Side chains at the interface of a minibinder for LmbU and cloE

The target is LmbU and cloE, from Actinomycetes, in a sequence that may cover a single domain: MATAAVPTPSPRPVDPRATTTPTSLSLPGGMPIEEWRSIGERIHAISEASTWWLGDWLLYGQNRYPNRYRRAVEETGLDYQTLRNYVWVARKFPPSRRRAKLSLQHHLEVAALPEEEQDVWLGRAERFGWSKTLLRRYVKASRGELAEGETGAVQSKVTLNLKIAPDRCRVWRRAAIESGTDLIDWISSILDSASGLQPAPAAQHPQGQGASHS

The starting design is a minibinder of 66 residues: SPREEMEEIAQEIKQAFQIFLEKVAVYVDKKGYVLVPRVQAAVDPDGYVLIRIRLVLFPKGPDDLN

Co-folded model of the target and the binder:
Amino acid sequence: MATAAVPTPSPRPVDPRATTTPTSLSLPGGMPIEEWRSIGERIHAISEASTWWLGDWLLYGQNRYPNRYRRAVEETGLDYQTLRNYVWVARKFPPSRRRAKLSLQHHLEVAALPEEEQDVWLGRAERFGWSKTLLRRYVKASRGELAEGETGAVQSKVTLNLKIAPDRCRVWRRAAIESGTDLIDWISSILDSASGLQPAPAAQHPQGQGASHS
Amino acid sequence: SPREEMEEIAQEIKQAFQIFLEKVAVYVDKKGYVLVPRVQAAVDPDGYVLIRIRLVLFPKGPDDLN
Repeated sequence: MATAAVPTPSPRPVDPRATTTPTSLSLPGGMPIEEWRSIGERIHAISEASTWWLGDWLLYGQNRYPNRYRRAVEETGLDYQTLRNYVWVARKFPPSRRRAKLSLQHHLEVAALPEEEQDVWLGRAERFGWSKTLLRRYVKASRGELAEGETGAVQSKVTLNLKIAPDRCRVWRRAAIESGTDLIDWISSILDSASGLQPAPAAQHPQGQGASHS
Repeated sequence: SPREEMEEIAQEIKQAFQIFLEKVAVYVDKKGYVLVPRVQAAVDPDGYVLIRIRLVLFPKGPDDLN
């Protein structure tokens, strides 16, 4: 027997090749970069999951335990506002609506929006790999809530203007008629779908047929 | 059939635009930007179809570039 006492069981590792303590991670020498990256992703996933678990834990305590937030501050060491945010997001997004590839903070940025809009925004953020900061800026931009300079001074814009003669659109006009839709609604629906945008409500668009083509 | 032909035309336009947007998105991502496309369409009095495609580029935040 190599030792006189049974060793304390190791904490659950993030990967079989990693050794952990409450304050350390030890990796073997010569680890291929792909394996190193995979371990980093698993560590990140555990960190993200804990925020959701804390929110769900506090939700369970609602109407069951007095002073649940004070107790949670004592048990976790997190501040009250952080715990409030976790609870609010966990309540707004049942597990079936949570996107594992996005953080709780991504969900926080859209939590105040209607559910339909939440799903659209989170879907885009996941598809394009947006940070929570960029998601917040895009949401504000789409709602007209960015301050001056946040949209025009920092961003680059490229505008493509296509002017298509009626004889070149003959097939499109026929297709729109066949589908029972107006030509502009028909083409707009196709292009919005292709860009991953939900159609805006039937709001006015800038007037100016033929006025500005940029 | 005419209906199948019209549906095929719509699908071809959609696919062409998706390919265009994806290529732009990949390119600007390498330059540190996120592509947000905006499309507006209108018809002028002479029957011309006007399509305005705005390719808005948002810089990735400092955290996204580290």

In the starting complex, the binder's helix lies against helical target residues, including W186, I190 and L191. Its first strand reaches W130, Y138 and I184, and its second pairs, backbone to backbone, with the target strand from S156 to I164. Throughout, residues numbered above 100 are the target's and the rest are the binder's. All structures and outcomes here are computed predictions, untested by experiment.

Each variant is compared with its parent, the best design so far. What happens with R3N, F17K and R52I together? On the helix, R3 grazes E178 and F17 rests against L191 and A194, while R52 on the second strand meets T159. The variant ranks far lower and cannot be placed reliably on the target. A charge facing nonpolar L191 is a plausible cause, though it is not isolated.

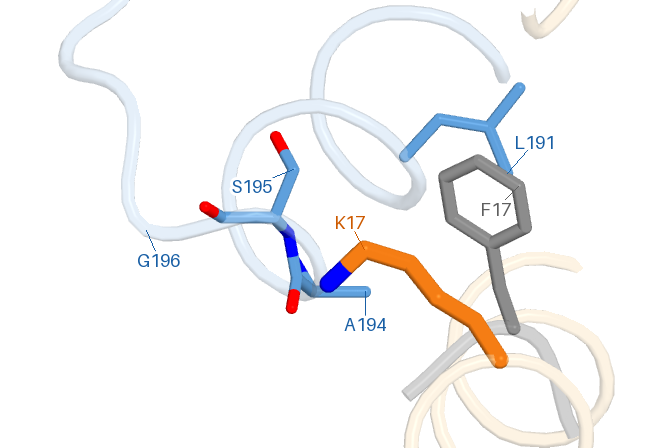
F17K near target L191, A194 and S195, with the old side chain gray, the new one orange and target residues blue. In every panel, a dashed line is a polar contact in that particular model; the discussion ignores those that don't recur across predictions.

What about P2E and E22D, at two helix positions with no lasting target contact? The calculation strongly favors the pair, and this becomes the parent. D22 forms a salt bridge with R124, and E2 brushes R170. The binder shifts, so that E5 pairs with R170 and M6 leaves A175 and E178 for P166 and C169. Matching acids to target arginines probably helps, but neither substitution can take the credit alone.

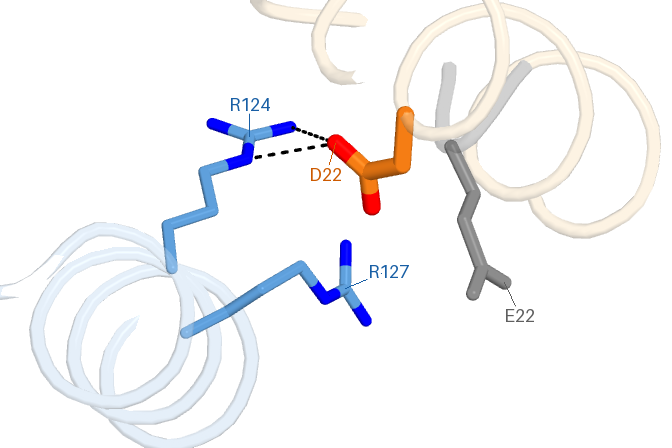
E22D with target R124 and R127.

How do Q18R, P59K and D64Q fare? Helix residue Q18 lightly touches E116 and V120, P59 ends the second strand against Q155, and loop residue D64 skims L134. The combination is predicted to be very harmful. R18 gains a salt bridge with E116, but K59 finds no steady partner and Q64 makes only glancing contacts. The binder moves again, breaking the E5 bridge to R170 and bringing E2 near the like charge of E178. The new bridge may cost more elsewhere than it supplies.

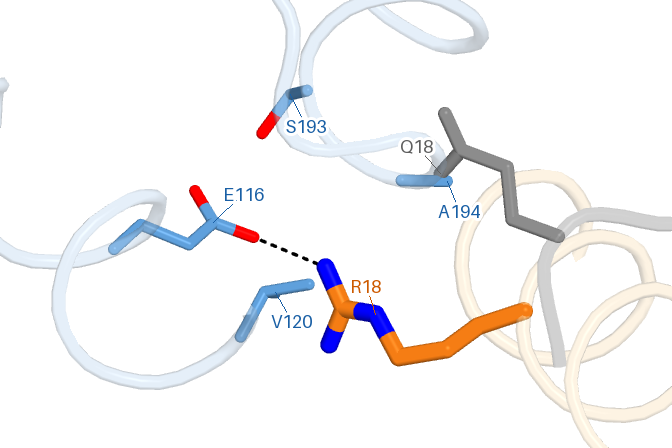
Q18R with target E116, V120 and A194.

Suppose P59K and D64Q come instead with A41S, at a first-strand position that has no steady contact? This variant ranks higher and becomes the parent. S41 stays free of the target, K59 makes a backbone hydrogen bond with A153, and Q64 lies against L134 and hydrogen-bonds to Y138. Replacing proline frees a backbone NH, which may extend the strand pairing. The comparison also points to Q18R as the previous variant's problem, although A41S differs too.

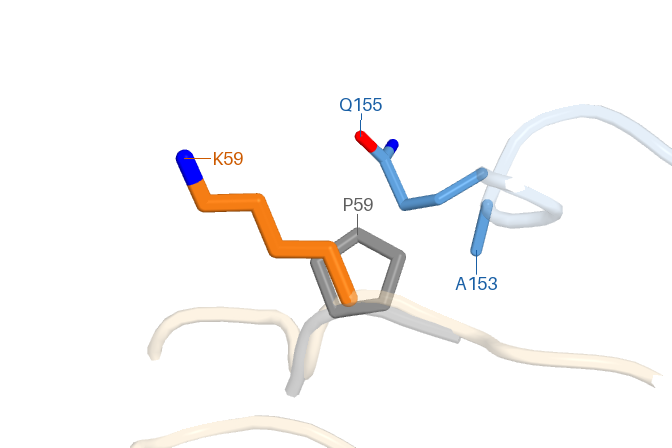
P59K with target A153 and Q155.

What follows from I53H, V56S and Q64L? In the second strand, I53 pairs with the backbone of L160 and V56 sits among A141, V154 and K157, while Q64 has its bond to Y138. The calculation strongly disfavors the set. H53 keeps the pairing and adds contacts, but S56 hardly reaches its neighbors and L64 cannot make the hydrogen bond. The salt bridges from K14 to E116 and R38 to E117 also vanish, so the cost is probably spread over several sites.

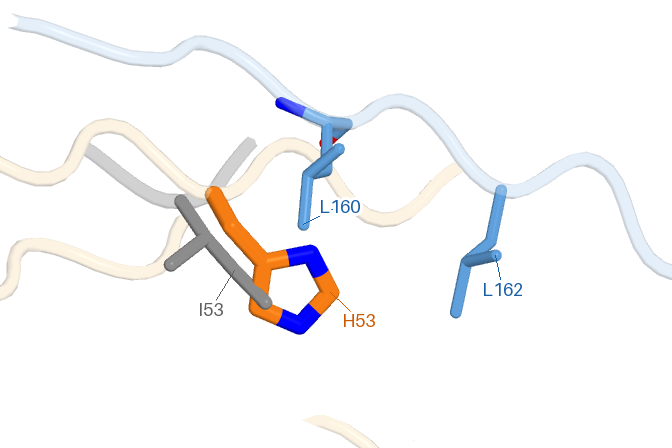
I53H with target L160 and L162.

Does neutralizing two helix charges, with E7Q and E12Q, matter? E7 has no regular partner, whereas E12 bridges to R173 and leans on L183 and I184. The change is predicted to be harmless but no gain, and the parent stays. Q12 keeps both nonpolar contacts, suggesting that this salt bridge is dispensable.

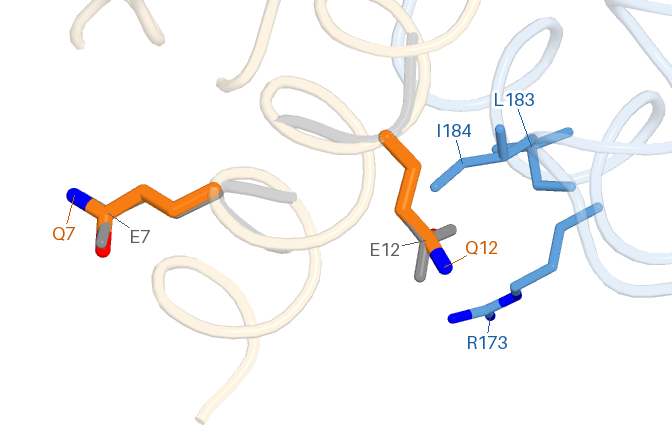
E12Q and E7Q, with target R173, L183 and I184.

Where do Y48I, R52W and K59Q, all in the second strand, leave the design? Y48 covers K163, A165 and P166, R52 skims T159 through N161, and K59 pairs with A153. The variant ranks about level and is not kept. I48 retains only K163, W52 lies against N161, and Q59 keeps the backbone bond while adding a hydrogen bond to Q155. Gains may offset losses, or these side chains may matter little while the strands stay paired.

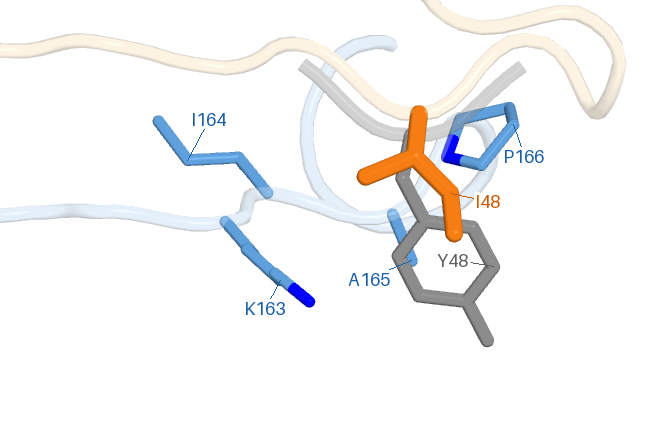
Y48I with target K163, A165 and P166.

What does extra bulk do, in M6F, A16L and V49F? On the helix, M6 contacts P166 and C169, and A16 faces I184 and I187. Strand residue V49 pairs with I164 and touches C169. The result ranks far lower. F6 moves to R170, L16 loses I184, and F49 keeps its pairing. Elsewhere I13 loses I187 and K23 its bridge to D192, as though the larger side chains pry a closely fitted helix away.

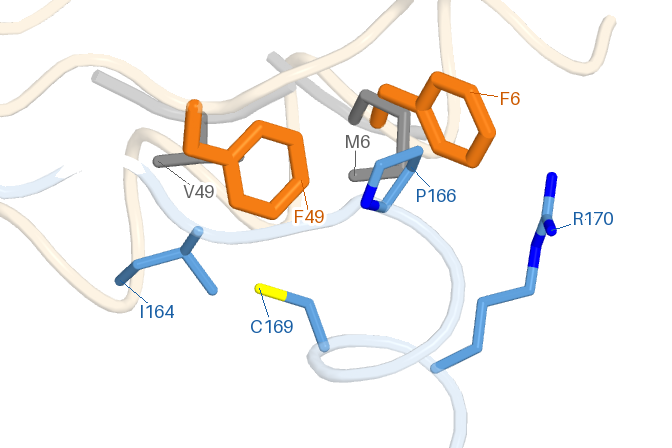
V49F and M6F with target I164, P166, C169 and R170.

And V26E, G47L and V56W? Helix residue V26 rests on F128, G47 in the second strand just reaches P166, and V56 has its three neighbors, A141, V154 and K157. These substitutions are predicted to be harmful together. E26 only brushes R127 and F128, although L47 gains contact with P166 and W56 adds a hydrogen bond to the backbone of A141. R38 and R54 lose contacts with R143 and S142, respectively, so the tryptophan may be crowding that corner.

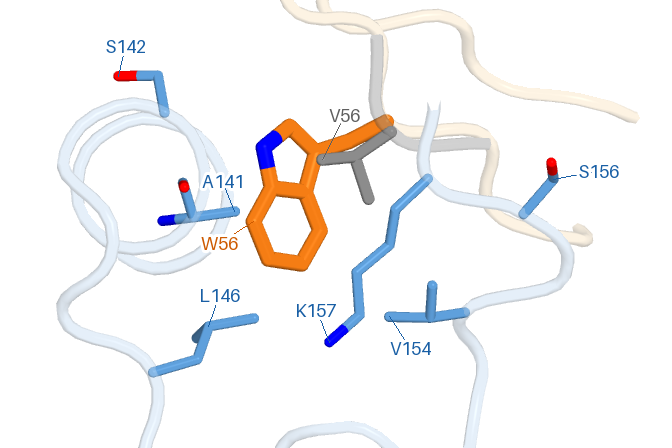
V56W with target A141, S142, V154 and K157.

What comes of I13A, F20S and V36E? From the helix, I13 meets I164, W172 and I187, and F20 meets L191, S195 and L197. V36, in the first strand, lies against W121 and Y138. This variant is heavily disfavored by the calculation. A13 and E36 keep only faint contacts, while S20 still touches L191 and hydrogen-bonds to D192. One polar bond probably cannot repay the loss of nonpolar packing at three sites.

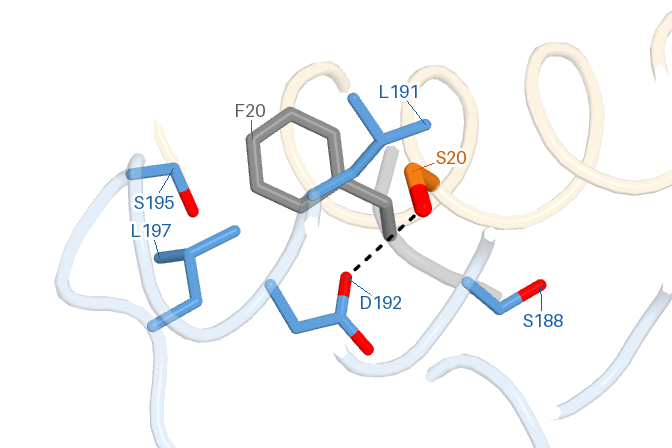
F20S with target L191, D192, S195 and L197.

How does the pair V26L and F58D compare? V26 has its contact with F128, and F58, late in the second strand, spans R137, Y138, A141, A153 and V154. The variant ranks lower. L26 still reaches F128, but D58 keeps only V154 and Y138, hydrogen-bonding to the latter, and K59 loses its backbone bond to A153. The missing ring is the likelier cause, since it seems to hold this end of the strand in place.

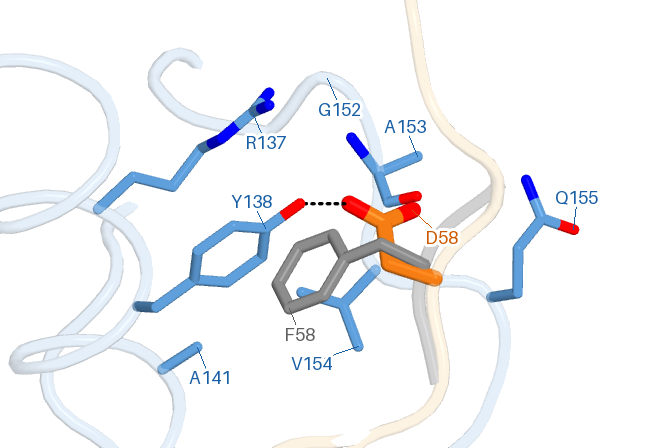
F58D with target R137, Y138, A141 and V154.

What if the substitutions are F17Y, R54L and F58Q? In this parent F17 lies against L162 and L191, R54 hydrogen-bonds to the backbone of S142, and F58 fills its site beside Y138. The trio is predicted to be very harmful, and no dependable arrangement of the complex emerges. There are thus no new contacts to explain it, though adding polar groups at both phenylalanine sites is a reasonable suspect.

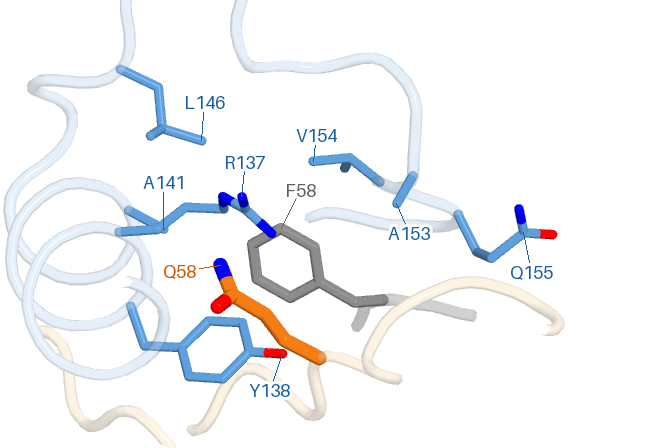
F58Q with target R137, Y138, A141 and V154.

Do E12V and L50F change anything? E12 contacts R173, L183 and I184, and L50 lies along K163 in the paired strands. The calculation is indifferent, so the parent stands. V12 keeps L183 and I184, F50 keeps K163, and a few neighboring helix contacts rearrange. Again, position 12 appears not to need its charge.

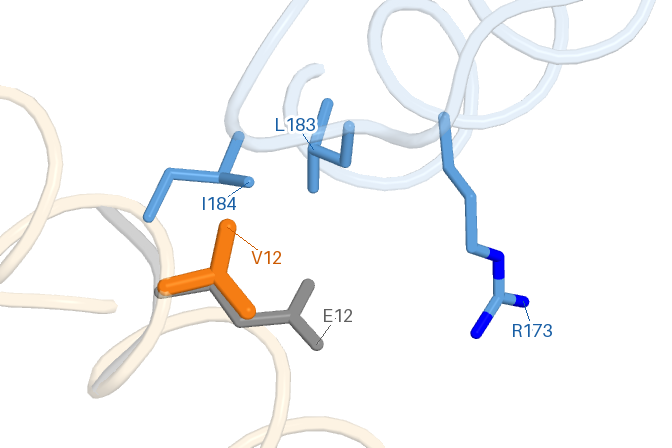
E12V with target R173, L183 and I184.

What should we expect of E4A and V26D, when helix residue E4 has no steady partner and V26 rests on F128? The pair is predicted to be harmless, with no advantage, and is not carried forward. A4 stays clear of the target, while D26 keeps F128 and adds a salt bridge to R127. An acid can evidently fit here, so charge at this position alone is unlikely to explain the result of the variant containing V26E.

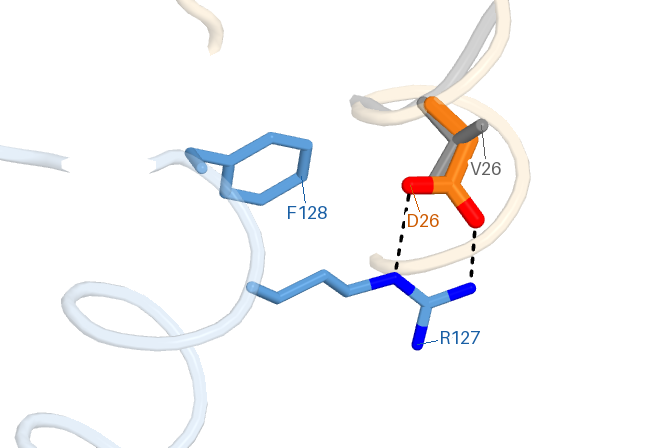
V26D with target R127 and F128.

How does the design respond to F20D, K23S and I51Q? F20 covers L191, S195 and L197, nearby K23 bridges to D192, and I51 meets L162 through both backbone and side chain. It ranks far lower, with no trustworthy placement on the target. Plausibly, an acid near D192, without the lysine to offset it, compounds the loss of two hydrophobic side chains, but the effects cannot be separated.

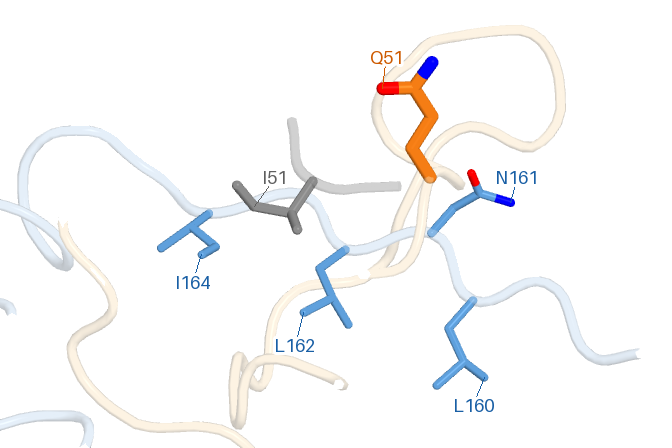
I51Q with target L160, L162 and I164.

What of E12Q, R38G and P45A? E12 has its bridge to R173, and loop residue P45 makes no lasting contact. R38, in the first strand, bridges to E117 and lies against S142 and the similarly charged R143. The variant ranks about the same, leaving the parent in place. Q12 keeps its nonpolar contacts, and G38 only grazes S142. Losing an attraction and a repulsion together may roughly cancel.

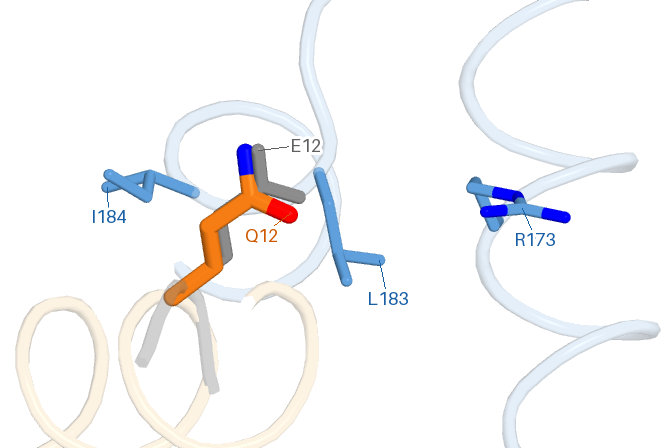
E12Q with target R173, L183 and I184.

The best design carries P2E, E22D, A41S, P59K and D64Q, ranks far higher than the start, and has a confidently predicted interface: SEREEMEEIAQEIKQAFQIFLDKVAVYVDKKGYVLVPRVQSAVDPDGYVLIRIRLVLFKKGPDQLN

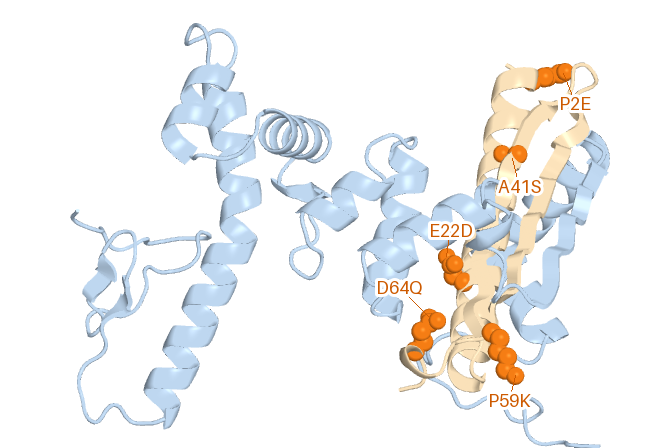
The whole final complex, with the target pale blue, the binder pale orange and side chains that differ from the start as orange spheres.

What, then, does this target want? The predictions favor a binder strand, from V49 to K59, whose backbone pairs with the target from I164 to A153. Around it they favor hydrophobic side chains of fitting size: I13 against W172 and I187, F17 and F20 around L191, V36 against W121 and Y138, I51 on L162, and V56 and F58 near A141 and V154. Polar contacts complete the favored interface, with acids at positions 5 and 22 facing R170 and R124, K23 facing D192, and Q64 bonding to Y138. Positions 4, 7, 12, 26, 38, 45, 48, 50 and 52 tolerate at least some change, and 59 accepts glutamine as well as lysine.

Because the substitutions come in groups, the role of any one position is an inference. Still, the predictions disfavor small, polar or charged residues at the hydrophobic sites, combined extra bulk at positions 6, 16 and 49, and probably arginine at 18, where a new salt bridge comes with a displaced helix.